# Designing a minibinder against the sulfur relay protein DsrH

The target is the sulfur relay protein DsrH from *Piscirickettsia*.

Target sequence: MTTLHLIQSSPYQSSALSRCLTQLENQDGILLLENGVYGACNAYSLSTQIHPLSSPCFALRADLTARGITDTDPMITMIDYQAFVDLIAQFDNSLTWS

Starting binder sequence: SIDRGATAMRVLARGVMAYDDPDYIRKFLKQMVKLAGQIDEPQAREIRRRIEEILAEDRPPIEDVRERLLRIPEDHEDLLGDFRASLQ

The predicted pose of the binder on its target:
Amino acid sequence: MTTLHLIQSSPYQSSALSRCLTQLENQDGILLLENGVYGACNAYSLSTQIHPLSSPCFALRADLTARGITDTDPMITMIDYQAFVDLIAQFDNSLTWS
Amino acid sequence: SIDRGATAMRVLARGVMAYDDPDYIRKFLKQMVKLAGQIDEPQAREIRRRIEEILAEDRPPIEDVRERLLRIPEDHEDLLGDFRASLQ
Repeated sequence: MTTLHLIQSSPYQSSALSRCLTQLENQDGILLLENGVYGACNAYSLSTQIHPLSSPCFALRADLTARGITDTDPMITMIDYQAFVDLIAQFDNSLTWS
Repeated sequence: SIDRGATAMRVLARGVMAYDDPDYIRKFLKQMVKLAGQIDEPQAREIRRRIEEILAEDRPPIEDVRERLLRIPEDHEDLLGDFRASLQ
């Protein structure tokens, strides 16, 4: 059973991402959206906290653009709404953390 | 906090409003039905039922689909306040 975890709040203001990281299982994915896209900032260095081969990590491009975030961690795959619908369909279920 | 589908459903609804490709609109709606089925609330069951009615129709006009989605929050404001805001 695989889960896509949606992170809705900033790691600078919330423990949502850190709580999610403690509960990741094999083949789970992470999607950063809304204020959660601050976890994609290069300065946050998410790549030092997870292994991308075991948990792929994505961020919604629209939310990055709205916040002016341009210097992102290279492990993060930026996706649009079309890619989002294809992505979420690949997982058995989803949970949103905030 | 954790939610099981409301946030993902809002993002999918934005996809329905943003794109004119009927194949992607149908994909967005199908995933909304799946997510509504994961929410154990009477209002989510009604949302699912109304979207399933749209999916059962043979190629409804895109404008009609969008209008019907906008009416769902009006009928179920207690659950859907954030949903309505995201569609405007």

All structures and binding outcomes described here are computed predictions, not measurements.

## Design 1: I2R/R14F

In the starting binder, Ile2 lies on a short strand against the target's Leu95 and Trp97, while Arg14, in helix 1, rests on target Tyr81. The double swap underperforms badly in silico, and no reliable bound arrangement emerges. Placing a charge on a hydrophobic patch is a plausible cause, but either swap could be responsible. The starting sequence remains the working design.

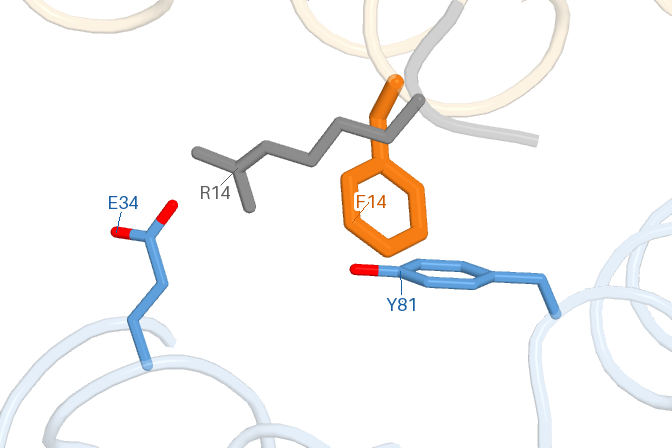
R14F laid onto the earlier pose, with the old side chain in gray, the new one in orange and target Glu34 and Tyr81 in blue. Each close-up shows one of several predicted models, with close polar atoms joined by dashes; the text follows the consensus of the predictions, so the two can differ.

## Design 2: M9I

Binder Met9, in helix 1, has no lasting contact with the target. With isoleucine here, the design is a better predicted binder. Ile9 makes no steady contact either, but binder Arg14 gains a salt bridge to target Glu34, Ala18 meets target Tyr81, and Tyr19 hydrogen-bonds to target Asp80. Binder Lys34 loses its bond to the backbone of target Phe91. The benefit is probably indirect, perhaps through how the helix sits. M9I enters the working design.

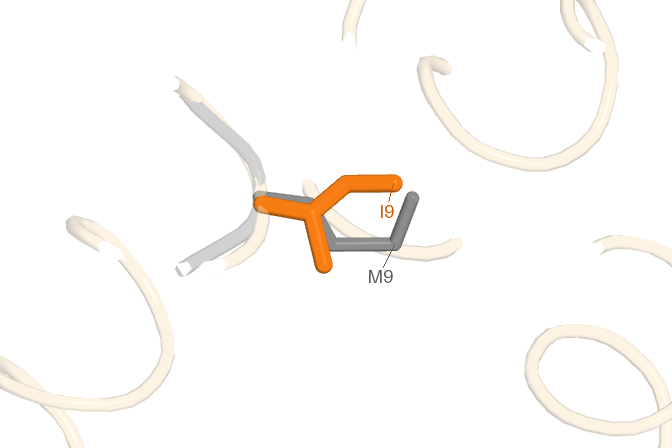
M9I, with no target residue near enough to be drawn.

## Design 3: D3H/F28W

The binder's Asp3 lies against target Thr96 and pairs with its backbone, while Phe28, in helix 2, contacts target Tyr81 and Val85. This design is a far poorer predicted binder. His3 keeps the backbone bond but loses the packing. Trp28 retains the old contacts, reaches target Gln82 and hydrogen-bonds to the backbone of Tyr81, while the binder's links to target Glu34 and Asp80 disappear. The larger ring may shift the interface, although the swaps cannot be separated. Neither is kept.

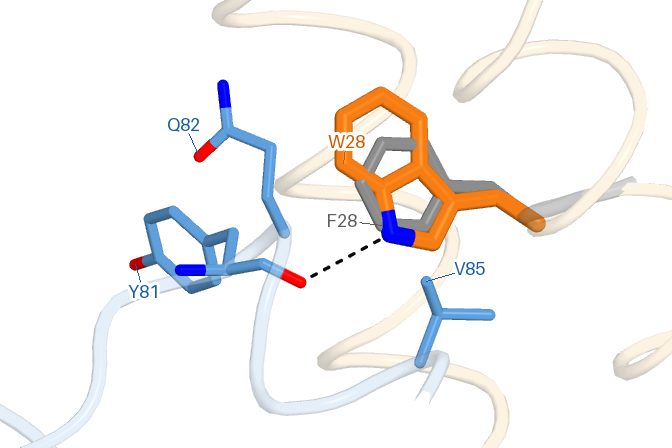
F28W beside target Tyr81, Gln82 and Val85.

## Design 4: R10N/F28W

In the working design, Arg10 of helix 1 only grazes target Gln8, and Phe28 sits on target Tyr81 and Val85. In silico, the pair underperforms by a wide margin and is dropped. Asn10 finds no steady partner, Trp28 makes the same contacts as in design 3, and binder Thr7 leaves target Leu33. Tryptophan is common to both setbacks, which makes it a suspect without isolating its effect.

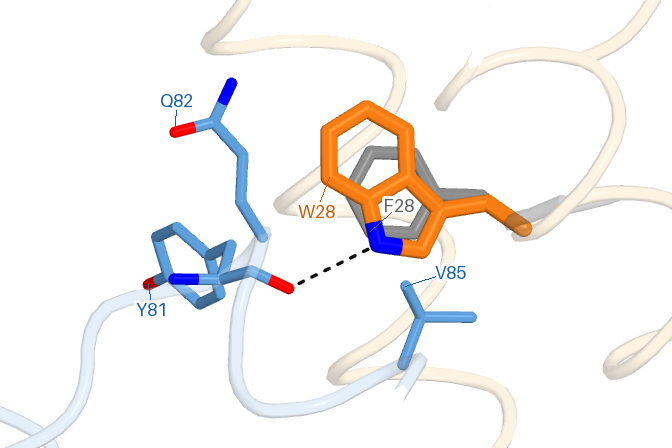
F28W in design 4, with target Tyr81, Gln82 and Val85.

## Design 5: A6P

Binder Ala6 sits near the start of helix 1, without a steady target contact. Predicted binding is about the same with proline, and the swap is not adopted. Pro6 also has no partner; binder Asp3 gains a hydrogen bond to target Thr96, while contacts with target Leu33 and Asp80 lapse. Proline is probably tolerated because the first turn of a helix does not need the backbone NH that it lacks.

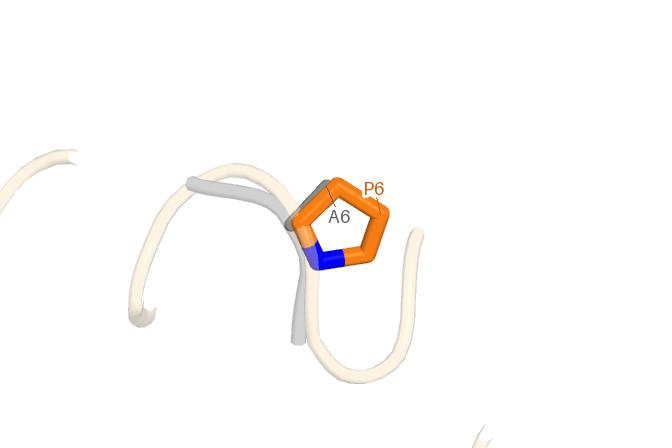
A6P, with no target residue within drawing distance.

## Design 6: Y24F

Tyr24, in the binder's helix 2, lies across target Gln82, Val85 and Asp86 and hydrogen-bonds to Asp86. Removing its hydroxyl gives a poorer predicted binder, so tyrosine stays. Phe24 touches only Gln82, and packing against target Thr96 and Leu33 also loosens. Perhaps a rigid ring fits this site less well without a polar anchor.

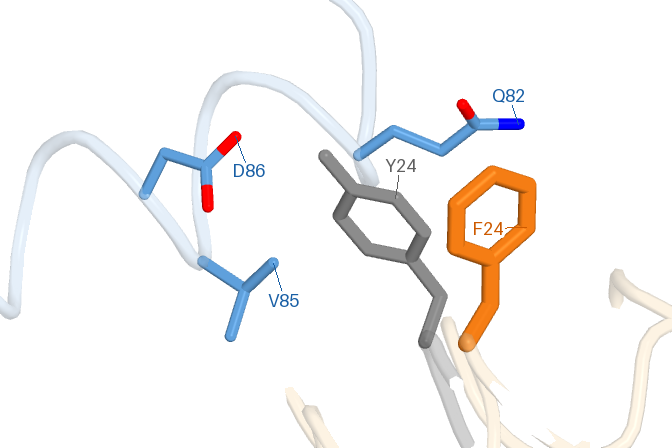
Y24F next to target Gln82, Val85 and Asp86.

## Design 7: R10S/Y24T

These swaps shorten binder Arg10, which brushes target Gln8, and Tyr24, which covers target Gln82, Val85 and Asp86. The design greatly underperforms in silico and is set aside. Ser10 has no steady contact and Thr24 reaches only Gln82, although binder Arg14 gains a salt bridge to target Asp63. Threonine may be too small and polar here, but the loss of Arg10 could also matter.

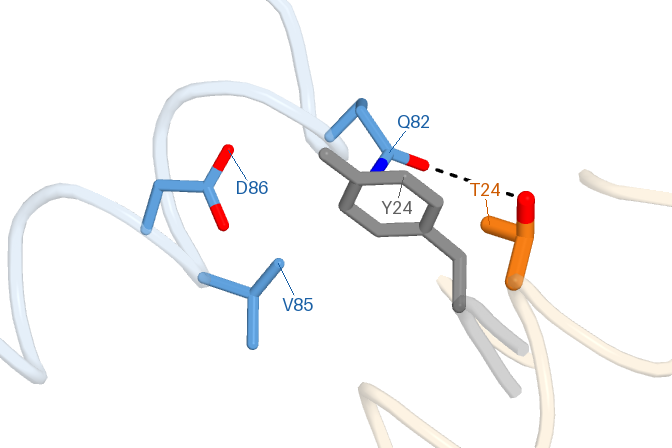
Y24T with target Gln82, Val85 and Asp86.

## Design 8: Y24L

An aliphatic side chain replaces binder Tyr24, removing both the ring and the hydroxyl that bonds to target Asp86. The result is roughly level with the working design in silico, and tyrosine is retained. Leu24 contacts only target Gln82, while binder Leu35 gains packing against target Ile88. The Asp86 hydrogen bond therefore appears dispensable; a hydrophobic, helix-favoring residue may compensate for it.

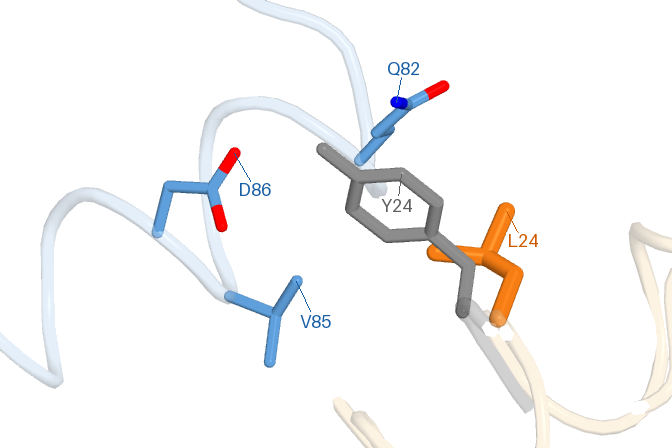
Y24L alongside target Gln82, Val85 and Asp86.

## Design 9: Y24Q

Glutamine puts a flexible amide where binder Tyr24 meets target Gln82, Val85 and Asp86. It yields a much poorer predicted binder and is not kept. Like leucine, Gln24 touches only Gln82, and binder Leu35 again meets target Ile88. Such similar contacts do not explain the different outcomes, though the greater polarity of glutamine might.

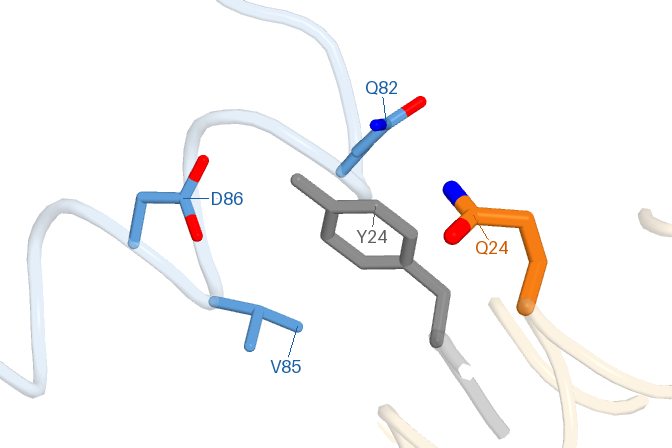
Y24Q near target Gln82, Val85 and Asp86.

## Design 10: A8V

Ala8, in the binder's helix 1, lightly touches target Leu6, Phe84 and Ile88. Valine underperforms severely in silico, leaving the binder without a dependable placement. Although the surroundings are hydrophobic, there is probably too little room for a branched side chain. Alanine stays.

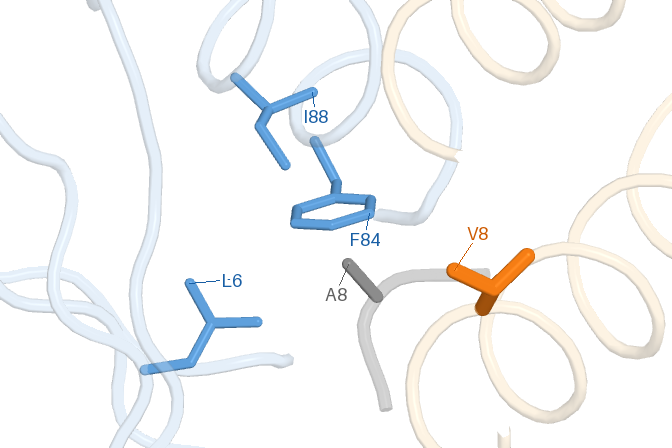
A8V laid onto the earlier pose, with target Leu6, Phe84 and Ile88.

## Design 11: Y24H

Histidine brings a smaller, more polar ring to the site where binder Tyr24 contacts target Gln82, Val85 and Asp86. The design is a far poorer predicted binder and is discarded. His24 touches Gln82 and hydrogen-bonds to it, but loses Val85 and Asp86. Taken together, the swaps here suggest that hydrophobic bulk of a suitable shape matters more than the mere ability to hydrogen-bond.

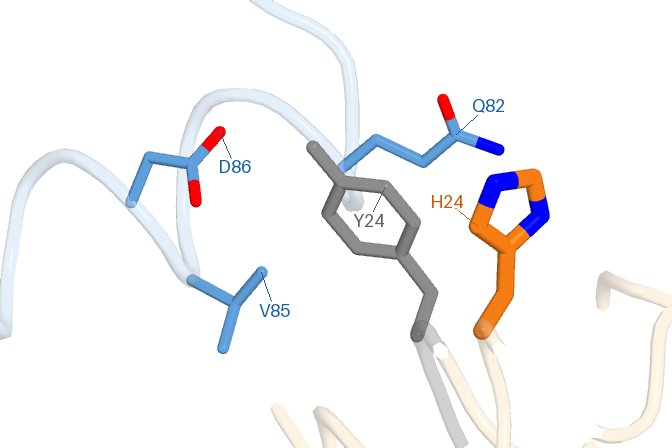
Y24H and target Gln82, Val85 and Asp86.

## Design 12: L12H

Binder Leu12, in helix 1, nestles against target Phe84 and Val85. With histidine, the design underperforms heavily in silico, and no trustworthy complex is predicted. Burying polar ring nitrogens against a nonpolar surface is the likely cost. The working design keeps leucine.

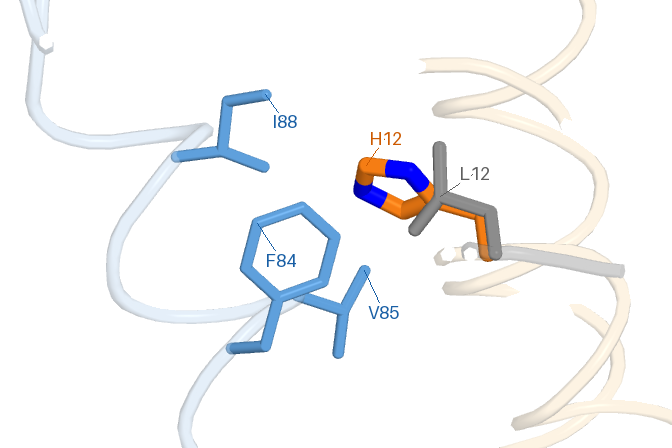
L12H laid onto the earlier pose, with target Phe84, Val85 and Ile88.

## Design 13: F28I

The ring of binder Phe28 spans target Tyr81 and Val85. Isoleucine makes a much poorer predicted binder and is rejected. Ile28 holds Val85 but loses Tyr81, which also loses its packing with binder Arg14. New contacts elsewhere, including binder Leu12 with target Ile88, do not compensate. Alongside the tryptophan designs, this suggests that phenylalanine has a suitable size and shape.

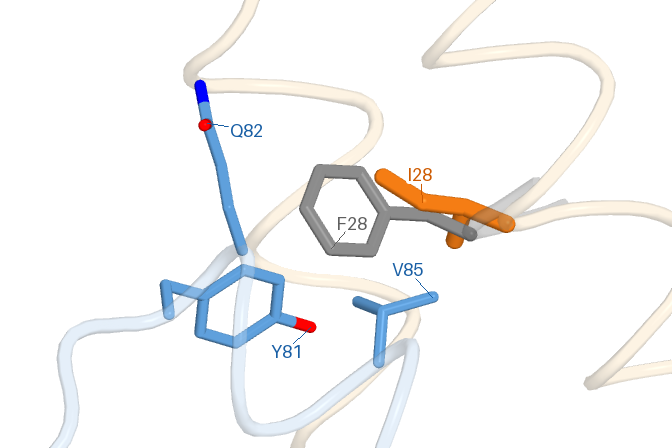
F28I with target Tyr81, Gln82 and Val85.

## Design 14: R4L

Binder Arg4, in the loop after the strand, leans on target Leu95. The leucine design underperforms in silico, so arginine remains. Leu4 only skims target Ser94 and Leu95. Arginine's long, flexible chain may offer packing that the shorter leucine cannot reproduce.

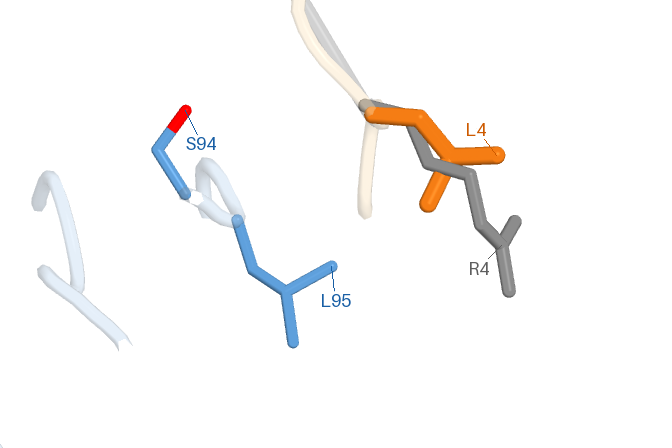
R4L beside target Ser94 and Leu95.

## Design 15: A18R

Ala18 ends the binder's helix 1 and touches target Tyr81. Arginine leaves predicted binding essentially unchanged and is not carried forward. Arg18 keeps that contact and adds a hydrogen bond to Tyr81, but the binder loses packing on target Thr96 and Leu33 and its bond to Asp80. Gains and losses may cancel.

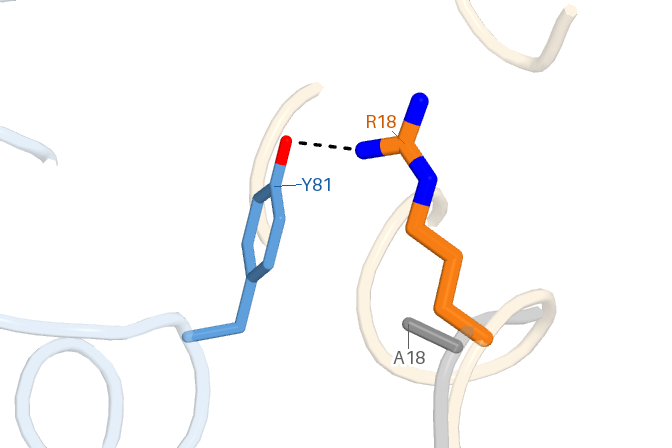
A18R next to target Tyr81.

## Design 16: Y19T

From the loop after helix 1, binder Tyr19 hydrogen-bonds to target Asp80 and lies against Tyr81 and Gln82. Threonine outperforms it in silico. Thr19 retains only the Gln82 contact, and some packing on target Thr96 and Leu33 is lost, so the contacts do not explain the gain. A smaller residue may simply suit the loop. The working design is now M9I/Y19T.

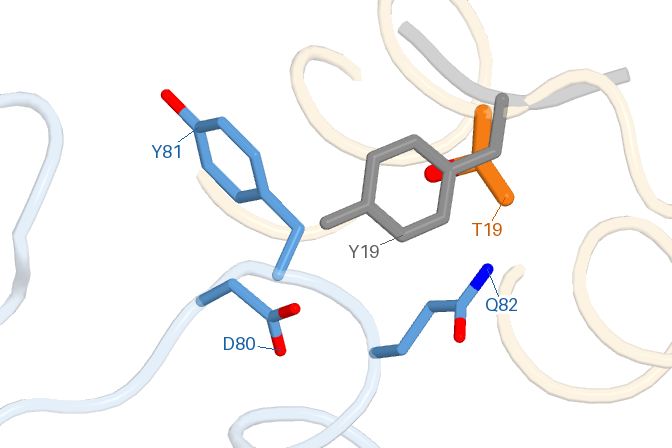
Y19T with target Asp80, Tyr81 and Gln82.

## Design 17: A8Y/G15F

Both swaps put aromatic rings into helix 1. Binder Ala8 lightly contacts target Leu6, Phe84, Ile88, Ser94 and Thr96, while Gly15 just reaches target Tyr81. The design is a far poorer predicted binder, with no reliable docking, and is dropped. Crowding is the likely reason and agrees with A8V, though the share due to G15F is unknown.

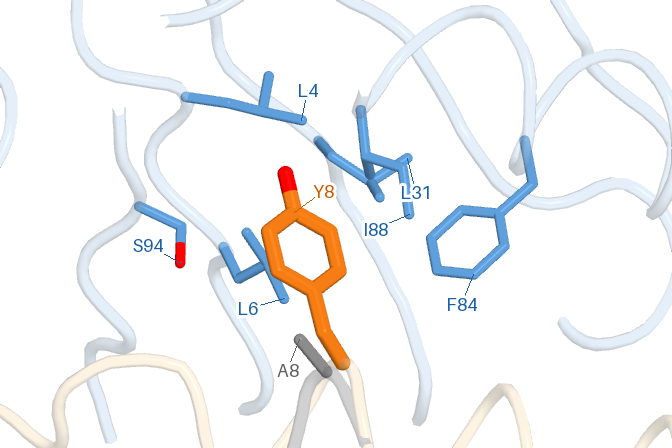
A8Y among target Leu4, Leu6, Leu31, Phe84, Ile88 and Ser94.

## Design 18: A6P/P73F

Neither binder Ala6, in helix 1, nor Pro73, in helix 4, steadily contacts the target. The double swap outperforms the working design in silico, and both changes are kept. The new residues also lack steady contacts. Elsewhere, binder Asp3 regains packing on target Thr96, Thr7 meets target Gln8 and Arg10 forms a salt bridge with target Glu34, while Val11 leaves target Tyr81. The effect is presumably indirect. A6P alone was neutral before Y19T was added, which hints at P73F or a combined effect without settling the matter.

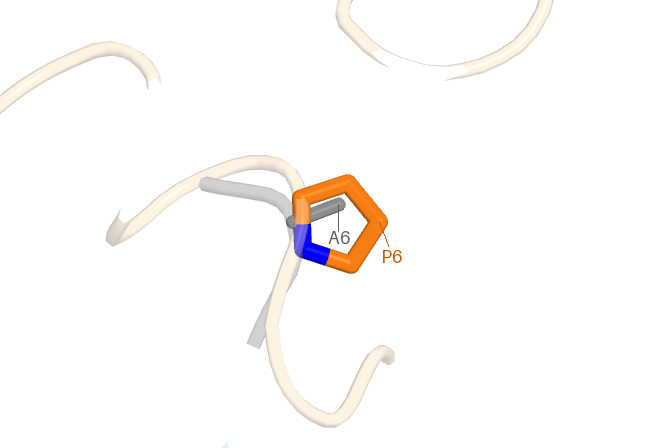
A6P in design 18, with no target residue close enough to show.

## Design 19: L12M/Q31M

Binder Leu12 rests on target Phe84 and Val85, and Gln31, in helix 2, on target Ile88. This pair underperforms sharply in silico and is not adopted. Met12 keeps the old contacts and adds Ile88, while Met31 moves to Val85. Target Tyr81 exchanges packing with binder Arg14 and Ala18 for packing with Thr19 and Tyr24. The helices may have shifted unfavorably, though neither swap can be singled out.

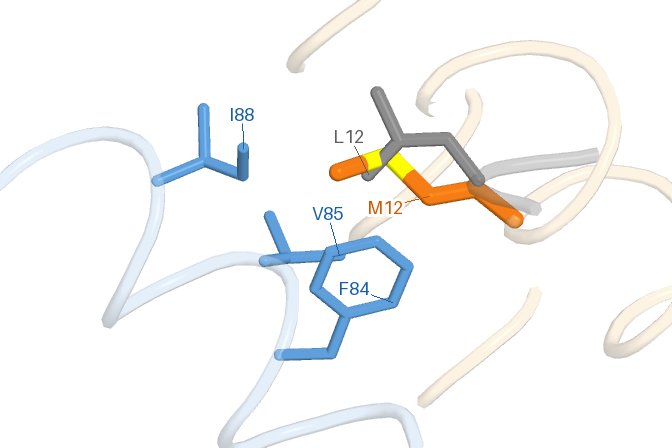
L12M with target Phe84, Val85 and Ile88.

## The final design and what the target favors

The best design is design 18, which carries A6P/M9I/Y19T/P73F. It is a far better predicted binder than the start, and its interface is modelled with confidence.

Final binder sequence: SIDRGPTAIRVLARGVMATDDPDYIRKFLKQMVKLAGQIDEPQAREIRRRIEEILAEDRPPIEDVRERLLRIFEDHEDLLGDFRASLQ

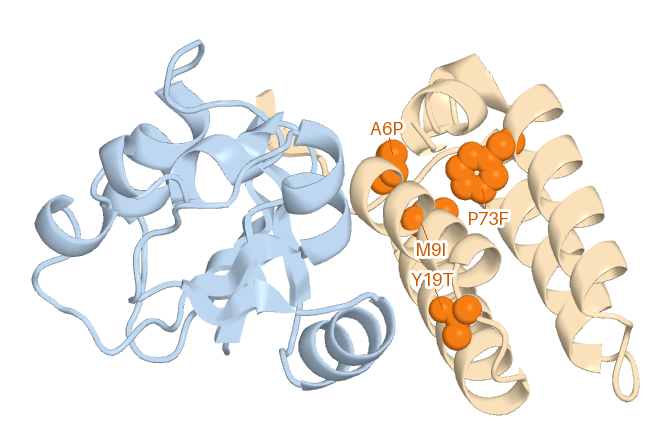
The final complex, with the target in pale blue, the binder in pale orange and side chains that differ from the start as orange spheres.

The predictions favor a hydrophobic center over target Tyr81, Phe84 and Val85, supplied by binder Val11, Leu12 and Phe28. Leucine at 12 and phenylalanine at 28 fare best among the designs tried, and position 8 appears to need a residue as small as alanine. At binder position 24, tyrosine or leucine is preferred, phenylalanine is poorer, and glutamine and histidine are far poorer.

Around this center, the favored model pairs the binder's opening strand with target Thr96 and Ser98. Hydrophobic Ile2 covers target Leu95 and Trp97, and the long Arg4 also reaches Leu95. Positive side chains meet the target's acidic residues: binder Arg10 and Arg14 pair with Glu34, Arg14 also with Asp63, and binder Lys27 with Asp86.

The predictions argue against polar residues in the hydrophobic center and added bulk where the helix approaches the target closely. Extra contacts alone are a poor guide, since the predicted gains come from a smaller loop residue at binder position 19 and from swaps at positions with no steady target contact.